# Side-chain swaps in a minibinder against a carrier domain-containing protein

## The starting interface

The starting design was a 93-residue minibinder, modelled with its fourth and fifth helices and their connecting loop against a carrier domain-containing protein from Mycobacteriales. All structures and outcomes described here came from computation, and none from experiment.

Target sequence: MGSTNDAVTNIVIDELELEETIDSVDVDADLIDEYEADSLGLIQVLARLNKEIGVKIPRDQAGGLTTIRKIWDRVNTDLVASAS

Starting binder: SADVDRALERLKDHVDEETLREFRETFEEAERLSPGFMDIVLEAIDRFGAKRVAEKLLKAAKKIVRIQQLQPEGDKLSLDEIRFLLIDFLERN

Predicted structure:
Amino acid sequence: MGSTNDAVTNIVIDELELEETIDSVDVDADLIDEYEADSLGLIQVLARLNKEIGVKIPRDQAGGLTTIRKIWDRVNTDLVASAS
Amino acid sequence: SADVDRALERLKDHVDEETLREFRETFEEAERLSPGFMDIVLEAIDRFGAKRVAEKLLKAAKKIVRIQQLQPEGDKLSLDEIRFLLIDFLERN
């Protein structure tokens, strides 16, 4: 079970105020174009990832994190790197 | 603060009393966390008008307060970042 991925997804849904559930959200949809995310919402997502998961993604790298799947991949990569 | 009172006086005719109370609380906390925040709010009112700021800014200000509360000191938004984010938010909406 991808419980880290579920935690990331819930953070995105909550902070971007998506009208979705973890089971209904399209993890491959562009958050800006499809879900109308704004810069503040994305920065809030990064802040909660740091606080709740312990993954610190620099704010200048947010532009590349355009889908939930990309955020999953970055978080999981960073968690593996910090464990070493 | 005097800047909070000035902003609220300009916004009061565009929001109900409960929303005005939320503005006051949010502005006071934002200014405490980031001294200079209210200068940005007053600039936004001058630039975009009181009606637009009253309709749009509260949500953005609450998001900024939450970010500043979540982030450790070295990771907090600077006033320049706050200005950019608020102006960008108001331009997009």

The binder's Ile64, Ile67, Leu70, Gln71, Leu85 and Phe89 covered a hydrophobic strip formed by target Leu40, Ile43 and Ala47. Around it, binder Lys59, Arg66, Asp75 and Glu81 formed salt bridges with target Glu17, Glu15, Lys56 and Arg59, respectively. Each step applied one or more swaps to the best binder so far, the incumbent, and only improvements were carried forward.

## Helix 4, the loop and the start of helix 5

The first step put arginine in place of Lys59, tryptophan in place of Ile64 and methionine in place of Gln71, residues that had contacted target Glu17, Leu40 and Ala47, respectively. This binder was predicted to underperform the incumbent. It could not be placed reliably on the target. The bulky tryptophan may have crowded the interface, but no swap could be singled out.

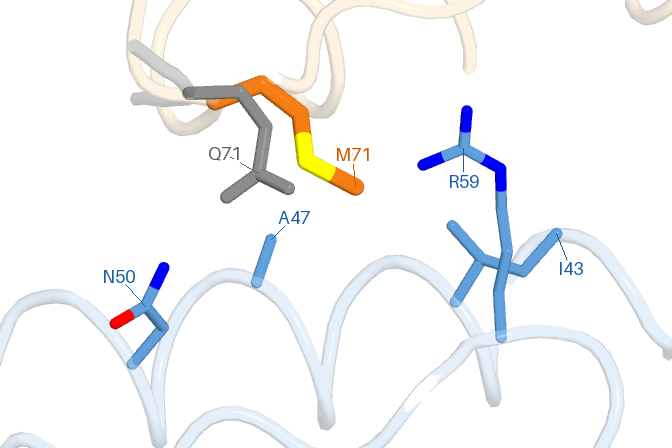
Methionine in place of Gln71 near target Ile43, Ala47, Asn50 and Arg59, with the old side chain gray, the new one orange and target residues blue. These views use one predicted model apiece and draw its polar contacts as dashes; the text goes by what most predictions agree on, which may be fewer bonds.

Leucine in place of Ala60 enlarged a side chain that had just grazed target Leu40. The binder bearing it was expected to stick to the target worse than the incumbent. No dependable binding arrangement emerged, perhaps because the position had little room for more than a methyl group.

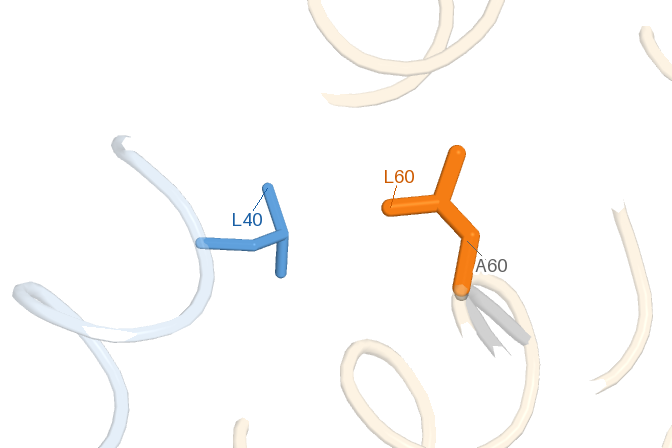
Leucine in place of Ala60, beside target Leu40.

Histidine in place of Glu81 replaced the acid that paired with target Arg59. The computed binding outlook was likely negative. The binder's placement became uncertain. Histidine is mostly uncharged at neutral pH, so the loss of attraction to the arginine was a plausible cause.

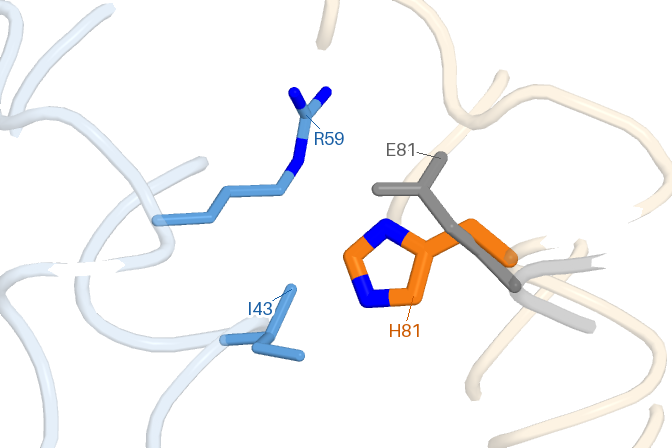
Histidine in place of Glu81, with target Ile43 and Arg59.

Leucine in place of Gln71 changed a loop residue that lay against target Ala47. This binder was predicted to outbind the incumbent by a wide margin, and replaced it. Leu71 still rested on that alanine, while binder Leu70 gained contact with target Arg48 and binder Asp75 formed a salt bridge with target Arg59. A hydrocarbon side chain probably suited the alanine's methyl group better than a polar amide did. Methionine, also nonpolar, had been tried here only alongside other swaps.

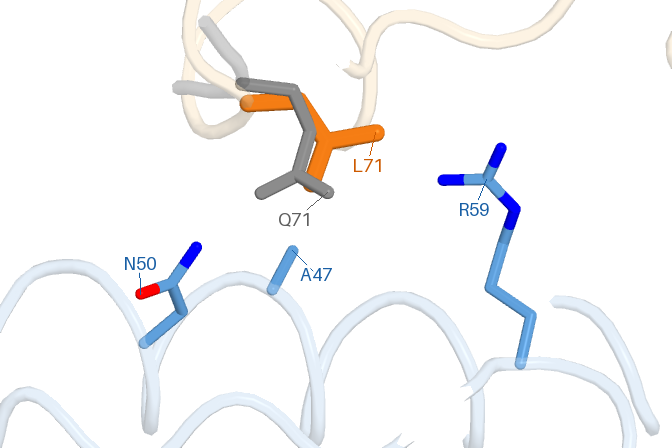
Leucine in place of Gln71, with target Ala47, Asn50 and Arg59.

Further along the loop, methionine in place of Leu77 altered a residue packed against target Arg59. The binder bearing it was expected to stick better than the incumbent, and the swap was kept along with Leu71. Met77 touched the same target residue, so the contacts did not explain the gain, although a flexible, unbranched chain may have fitted the arginine more closely.

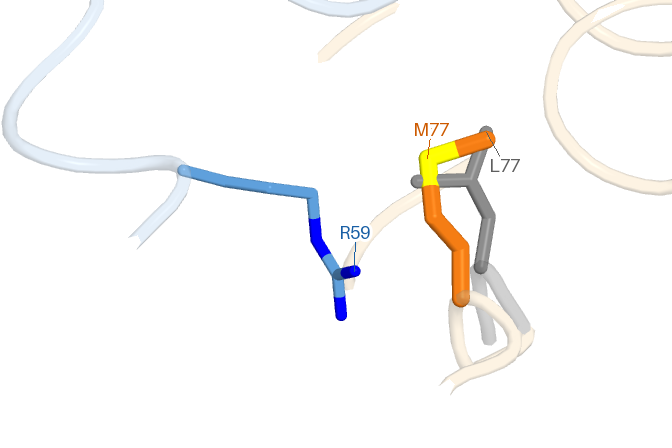
Methionine in place of Leu77, beside target Arg59.

## The edge near target Asp38

The next step put arginine in place of the binder's Lys59, which by then only brushed target Asp38. The modelled binding outlook was likely neutral. The arginine made no lasting contact with the target, suggesting that this peripheral charge contributed little.

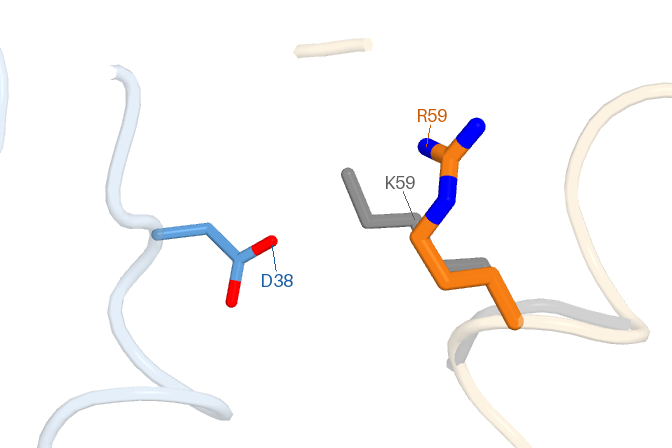
Arginine in place of binder Lys59, near target Asp38.

Tyrosine in place of Lys59 brought an aromatic ring to the same glancing contact with target Asp38. This binder was predicted to match the incumbent. The tyrosine lay against the aspartate and hydrogen-bonded to it, and binder Glu81 gained packing with target Arg59. Binder Lys63, however, lost its salt bridge to target Asp38, so gains and losses may have cancelled.

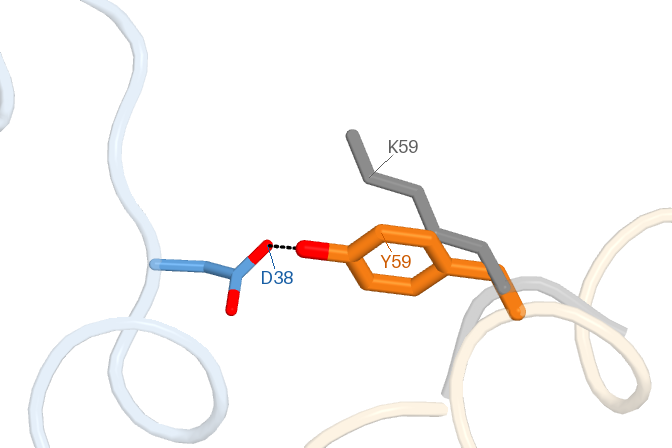
Tyrosine in place of binder Lys59, near target Asp38.

## The strip around target Leu40 and Ile43

One step combined isoleucine in place of Ala60, leucine in place of Ile64 and phenylalanine in place of Leu85. The first two residues had skimmed target Leu40, while Leu85 had covered target Leu40 and Ile43. The resulting binder was expected to stick worse than the incumbent. All three positions kept their contacts, but binder Phe89 lost its packing against target Leu40. Added bulk may have disturbed the fit, though the responsible swap was unclear.

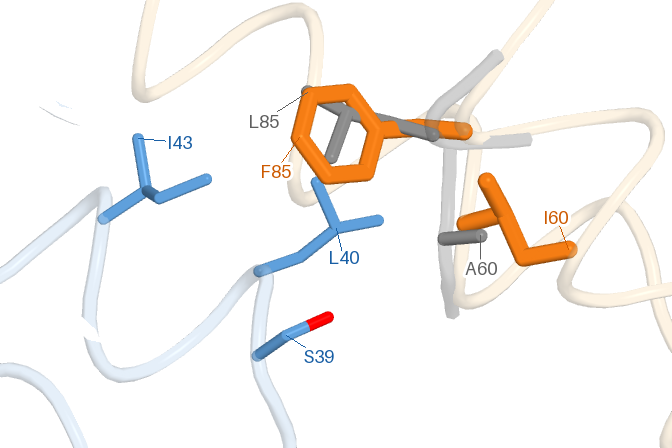
Phenylalanine in place of Leu85 and isoleucine in place of Ala60, with target Ser39, Leu40 and Ile43.

Valine in place of Leu85 shortened the side chain spanning target Leu40 and Ile43. The computed binding outlook was strongly negative. Valine reached only the leucine. Binder Met77 shifted from target Arg59 to Ile43, and binder Arg66 and Leu70 lost packing with target Gln44 and Arg48, respectively. New polar links, from binder Lys59 to target Glu17 and binder Asp88 to target Ser39, did not compensate. Position 85 apparently needed enough length to reach target Ile43.

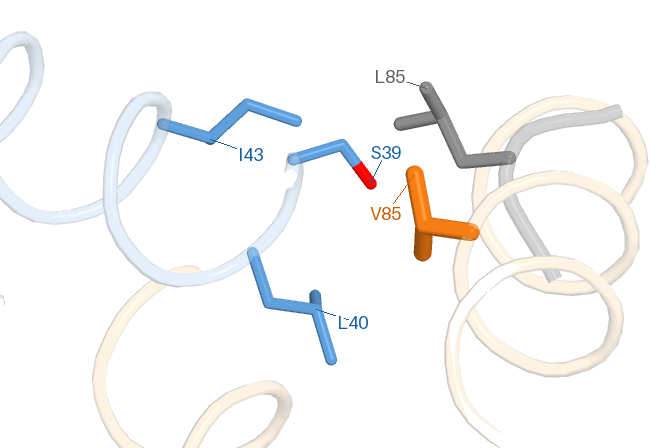
Valine in place of Leu85, with target Ser39, Leu40 and Ile43.

Next came phenylalanine in place of Ala60, glutamine in place of Arg66 and alanine in place of Leu85. Ala60 had bordered the strip and Leu85 had covered it, while Arg66 had paired with target Glu15 and lain against Gln44, near the like-charged target Arg48. This binder was predicted to underperform the incumbent severely. Phe60 met target Leu40 and Gln66 hydrogen-bonded to target Gln44, but the salt bridge was gone and Ala85 scarcely reached target Ser39 and Leu40. Binder Met77 again moved to target Ile43, as with valine, suggesting that the short residue at 85 shared responsibility.

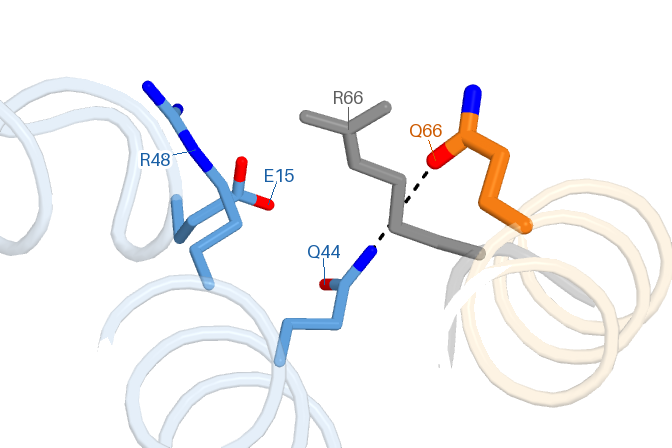
Glutamine in place of Arg66, with target Glu15, Gln44 and Arg48.

Tryptophan in place of Ile67 changed a central residue seated on target Ile43 and Gln44. The binder bearing it was expected to stick far worse than the incumbent. No trustworthy model of the complex resulted, probably because the indole ring was too large for the space.

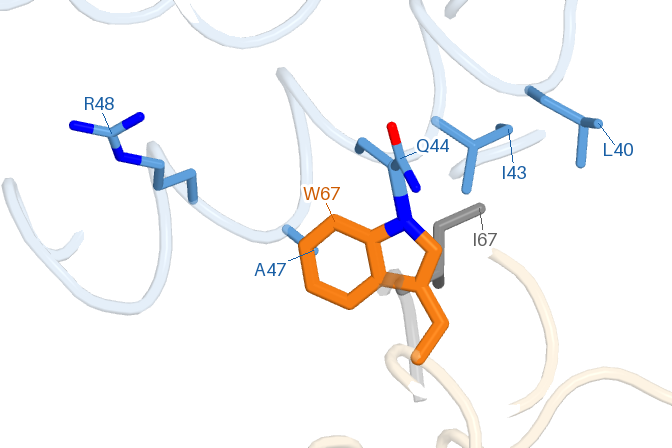
Tryptophan in place of Ile67, with target Leu40, Ile43, Gln44, Ala47 and Arg48.

Histidine in place of Leu85 put a polar ring where leucine had touched target Leu40 and Ile43. The modelled binding outlook was likely neutral. Histidine kept both contacts and hydrogen-bonded to target Ser39. Binder Lys63 also gained a hydrogen bond to target Gln44, and binder Ile67 reached target Leu40. The ring seemed to supply the reach that valine lacked, while the cost of burying polar atoms may have offset the new bonds.

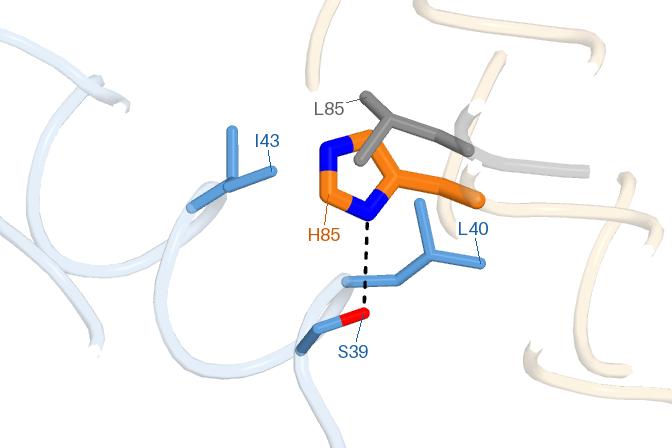
Histidine in place of Leu85, with target Ser39, Leu40 and Ile43.

## The periphery of the interface

Glutamine in place of Asn93 lengthened the binder's terminal residue, which had no stable target contact. This binder was predicted to match the incumbent. The glutamine likewise found no partner. Binder Phe89 lost contact with target Leu40, suggesting that this contact was dispensable.

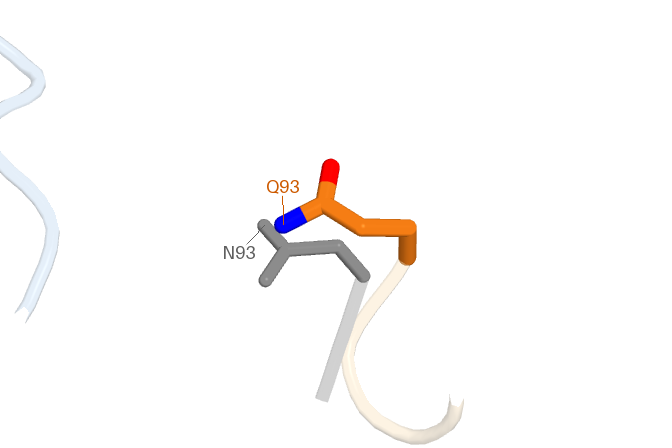
Glutamine in place of Asn93, with no target residue close enough to show.

Lysine in place of Glu55 reversed a charge on helix 4 that did not engage the target. The binder bearing it was expected to stick about as well as the incumbent. The lysine also stayed free, probably too distant for its charge to matter.

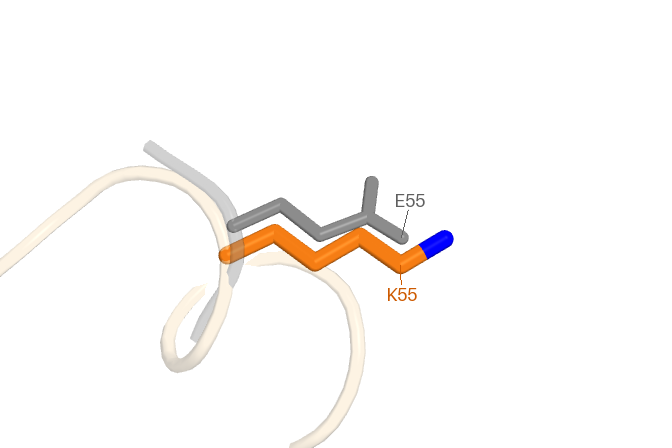
Lysine in place of Glu55, with no target residue near enough to draw.

Tyrosine in place of Phe89 added a hydroxyl to the ring lying on target Asp38 and Leu40. The computed binding outlook was likely neutral. Tyrosine retained only the leucine contact, which implied some tolerance at this end of the strip.

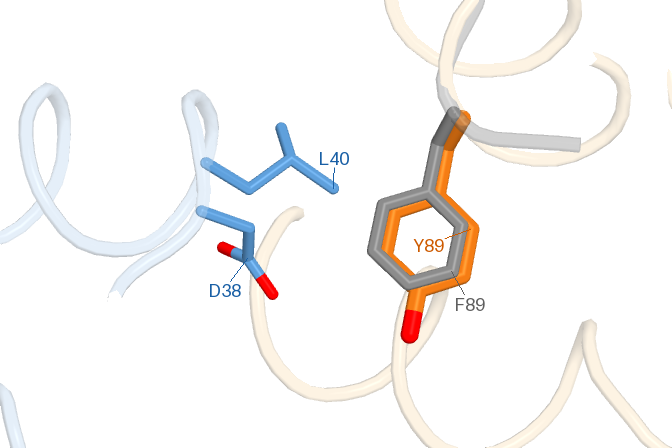
Tyrosine in place of Phe89, with target Asp38 and Leu40.

## The face of helix 4 and its surroundings

Another step combined arginine in place of Leu70, alanine in place of Pro72 and phenylalanine in place of Leu85. Leu70 had rested on target Ala47 and Arg48, Pro72 had grazed target Asn50, and Leu85 had covered target Leu40 and Ile43. This binder was predicted to fall far short of the incumbent. Arg70 bridged to target Glu15, but gave up the leucine's packing and brought a positive charge near target Arg48. Ala72 made no consistent contact, and Phe85 kept both partners. Repulsion and lost packing at 70 were plausible causes, although that swap was never isolated.

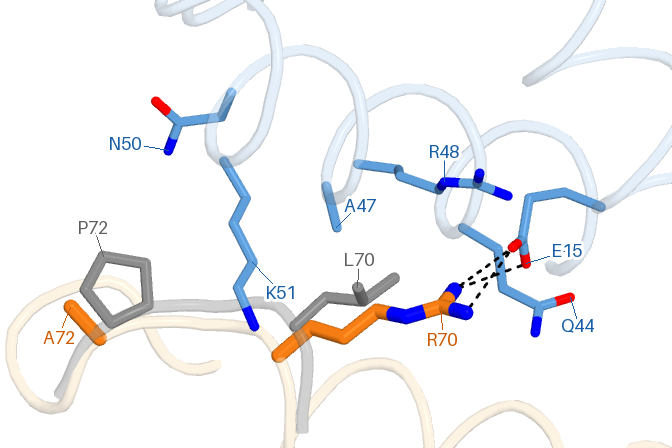
Arginine in place of Leu70 and alanine in place of Pro72, with target residues including Glu15, Ala47, Arg48 and Asn50.

Leucine in place of Ala60 recurred, now in the binder carrying Leu71 and Met77, where the alanine still only skimmed target Leu40. This binder was expected to stick worse than the incumbent. Leu60 packed against that target leucine, while binder Phe89 ceased to. The same loss had been harmless in the Asn93 swap, so crowding at position 60 seemed a likelier reason.

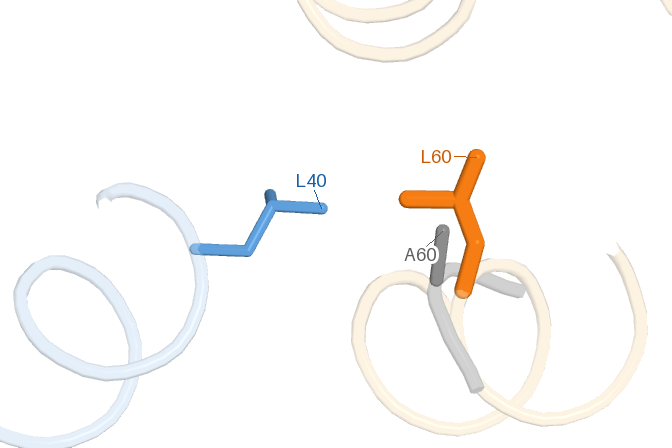
Leucine in place of Ala60, next to target Leu40.

The following step introduced lysine in place of Arg66, valine in place of Ile67 and arginine in place of Glu81. Arg66 and Glu81 had paired with target Glu15 and Arg59, respectively, and Ile67 had sat on target Ile43 and Gln44. The modelled binding outlook was strongly negative. The binder had no reliable position on the target. Arg81 may have repelled target Arg59, consistent with the histidine result, but the other swaps could also have contributed.

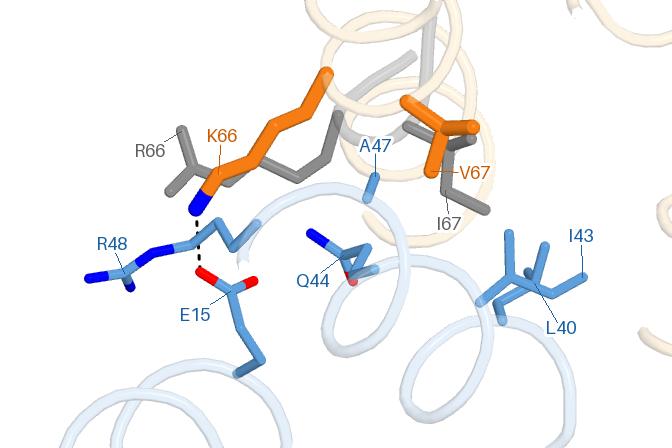
Valine in place of Ile67 and lysine in place of Arg66, with target residues including Glu15, Ile43, Gln44 and Arg48.

Phenylalanine in place of His14 came together with glutamate in place of Gln69 and serine in place of Pro72. His14 had no regular target partner, while Gln69 and Pro72 had lightly touched target Lys51 and Asn50, respectively. This binder was predicted to outbind the incumbent, and all three swaps were kept. Phe14 and Ser72 made no persistent contact, Glu69 only brushed target Lys51, and binder Glu81 gained packing against target Arg59. Attraction between Glu69 and the target lysine may have helped, but the contacts did not clearly explain the gain, and no single swap could be credited.

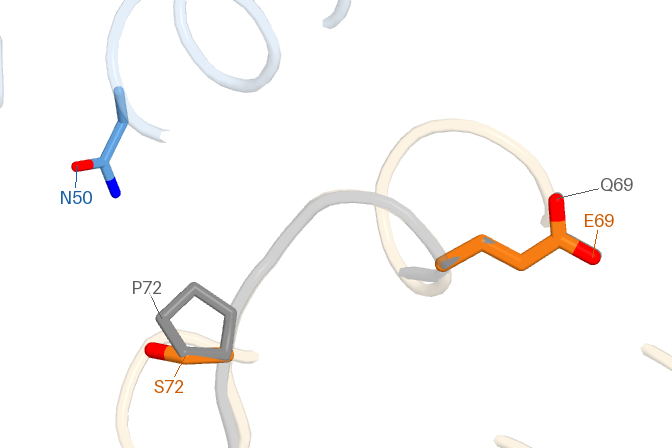
Glutamate in place of Gln69 and serine in place of Pro72, with target Asn50.

## The whole interface

The best design carried Phe14, Glu69, Leu71, Ser72 and Met77, and was predicted to bind far better than the starting design, with a confidently modelled interface.

Final binder: SADVDRALERLKDFVDEETLREFRETFEEAERLSPGFMDIVLEAIDRFGAKRVAEKLLKAAKKIVRIQELLSEGDKMSLDEIRFLLIDFLERN

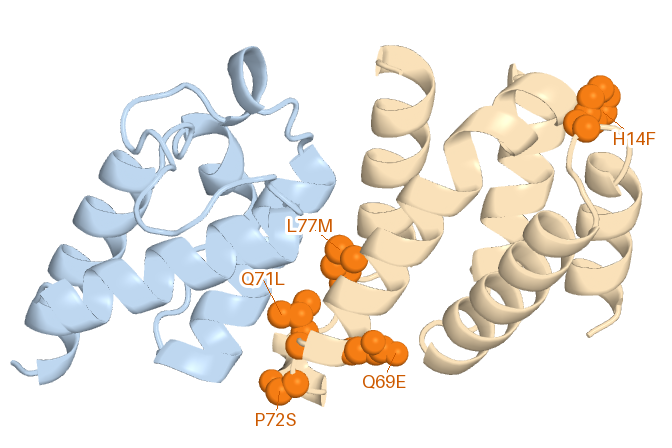
The final complex, with the target pale blue, the binder pale orange and side chains that differ from the start as orange spheres.

The predictions favored medium-sized nonpolar side chains over the target's Leu40, Ile43 and Ala47: isoleucine at binder position 67 and leucines at 70, 71 and 85, with Leu71 giving the largest gain. Position 85 appeared to need reach to target Ile43, which histidine also provided, and position 89 accepted phenylalanine or tyrosine. Around this strip, the favored design paired binder Lys63, Arg66 and Asp75 with the opposite charges of target Asp38, Glu15 and Lys56. It held target Arg59 with an acid at 81, methionine at 77 and a backbone hydrogen bond from Asp75.

The predictions disfavored enlarging binder Ala60, placing tryptophan at 67, shortening Leu85 and removing the acid at 81. A positive charge at 70, beside target Arg48, was also suspect, though seen only in combination. Single swaps at binder positions 55, 59 and 93 made little difference to predicted binding.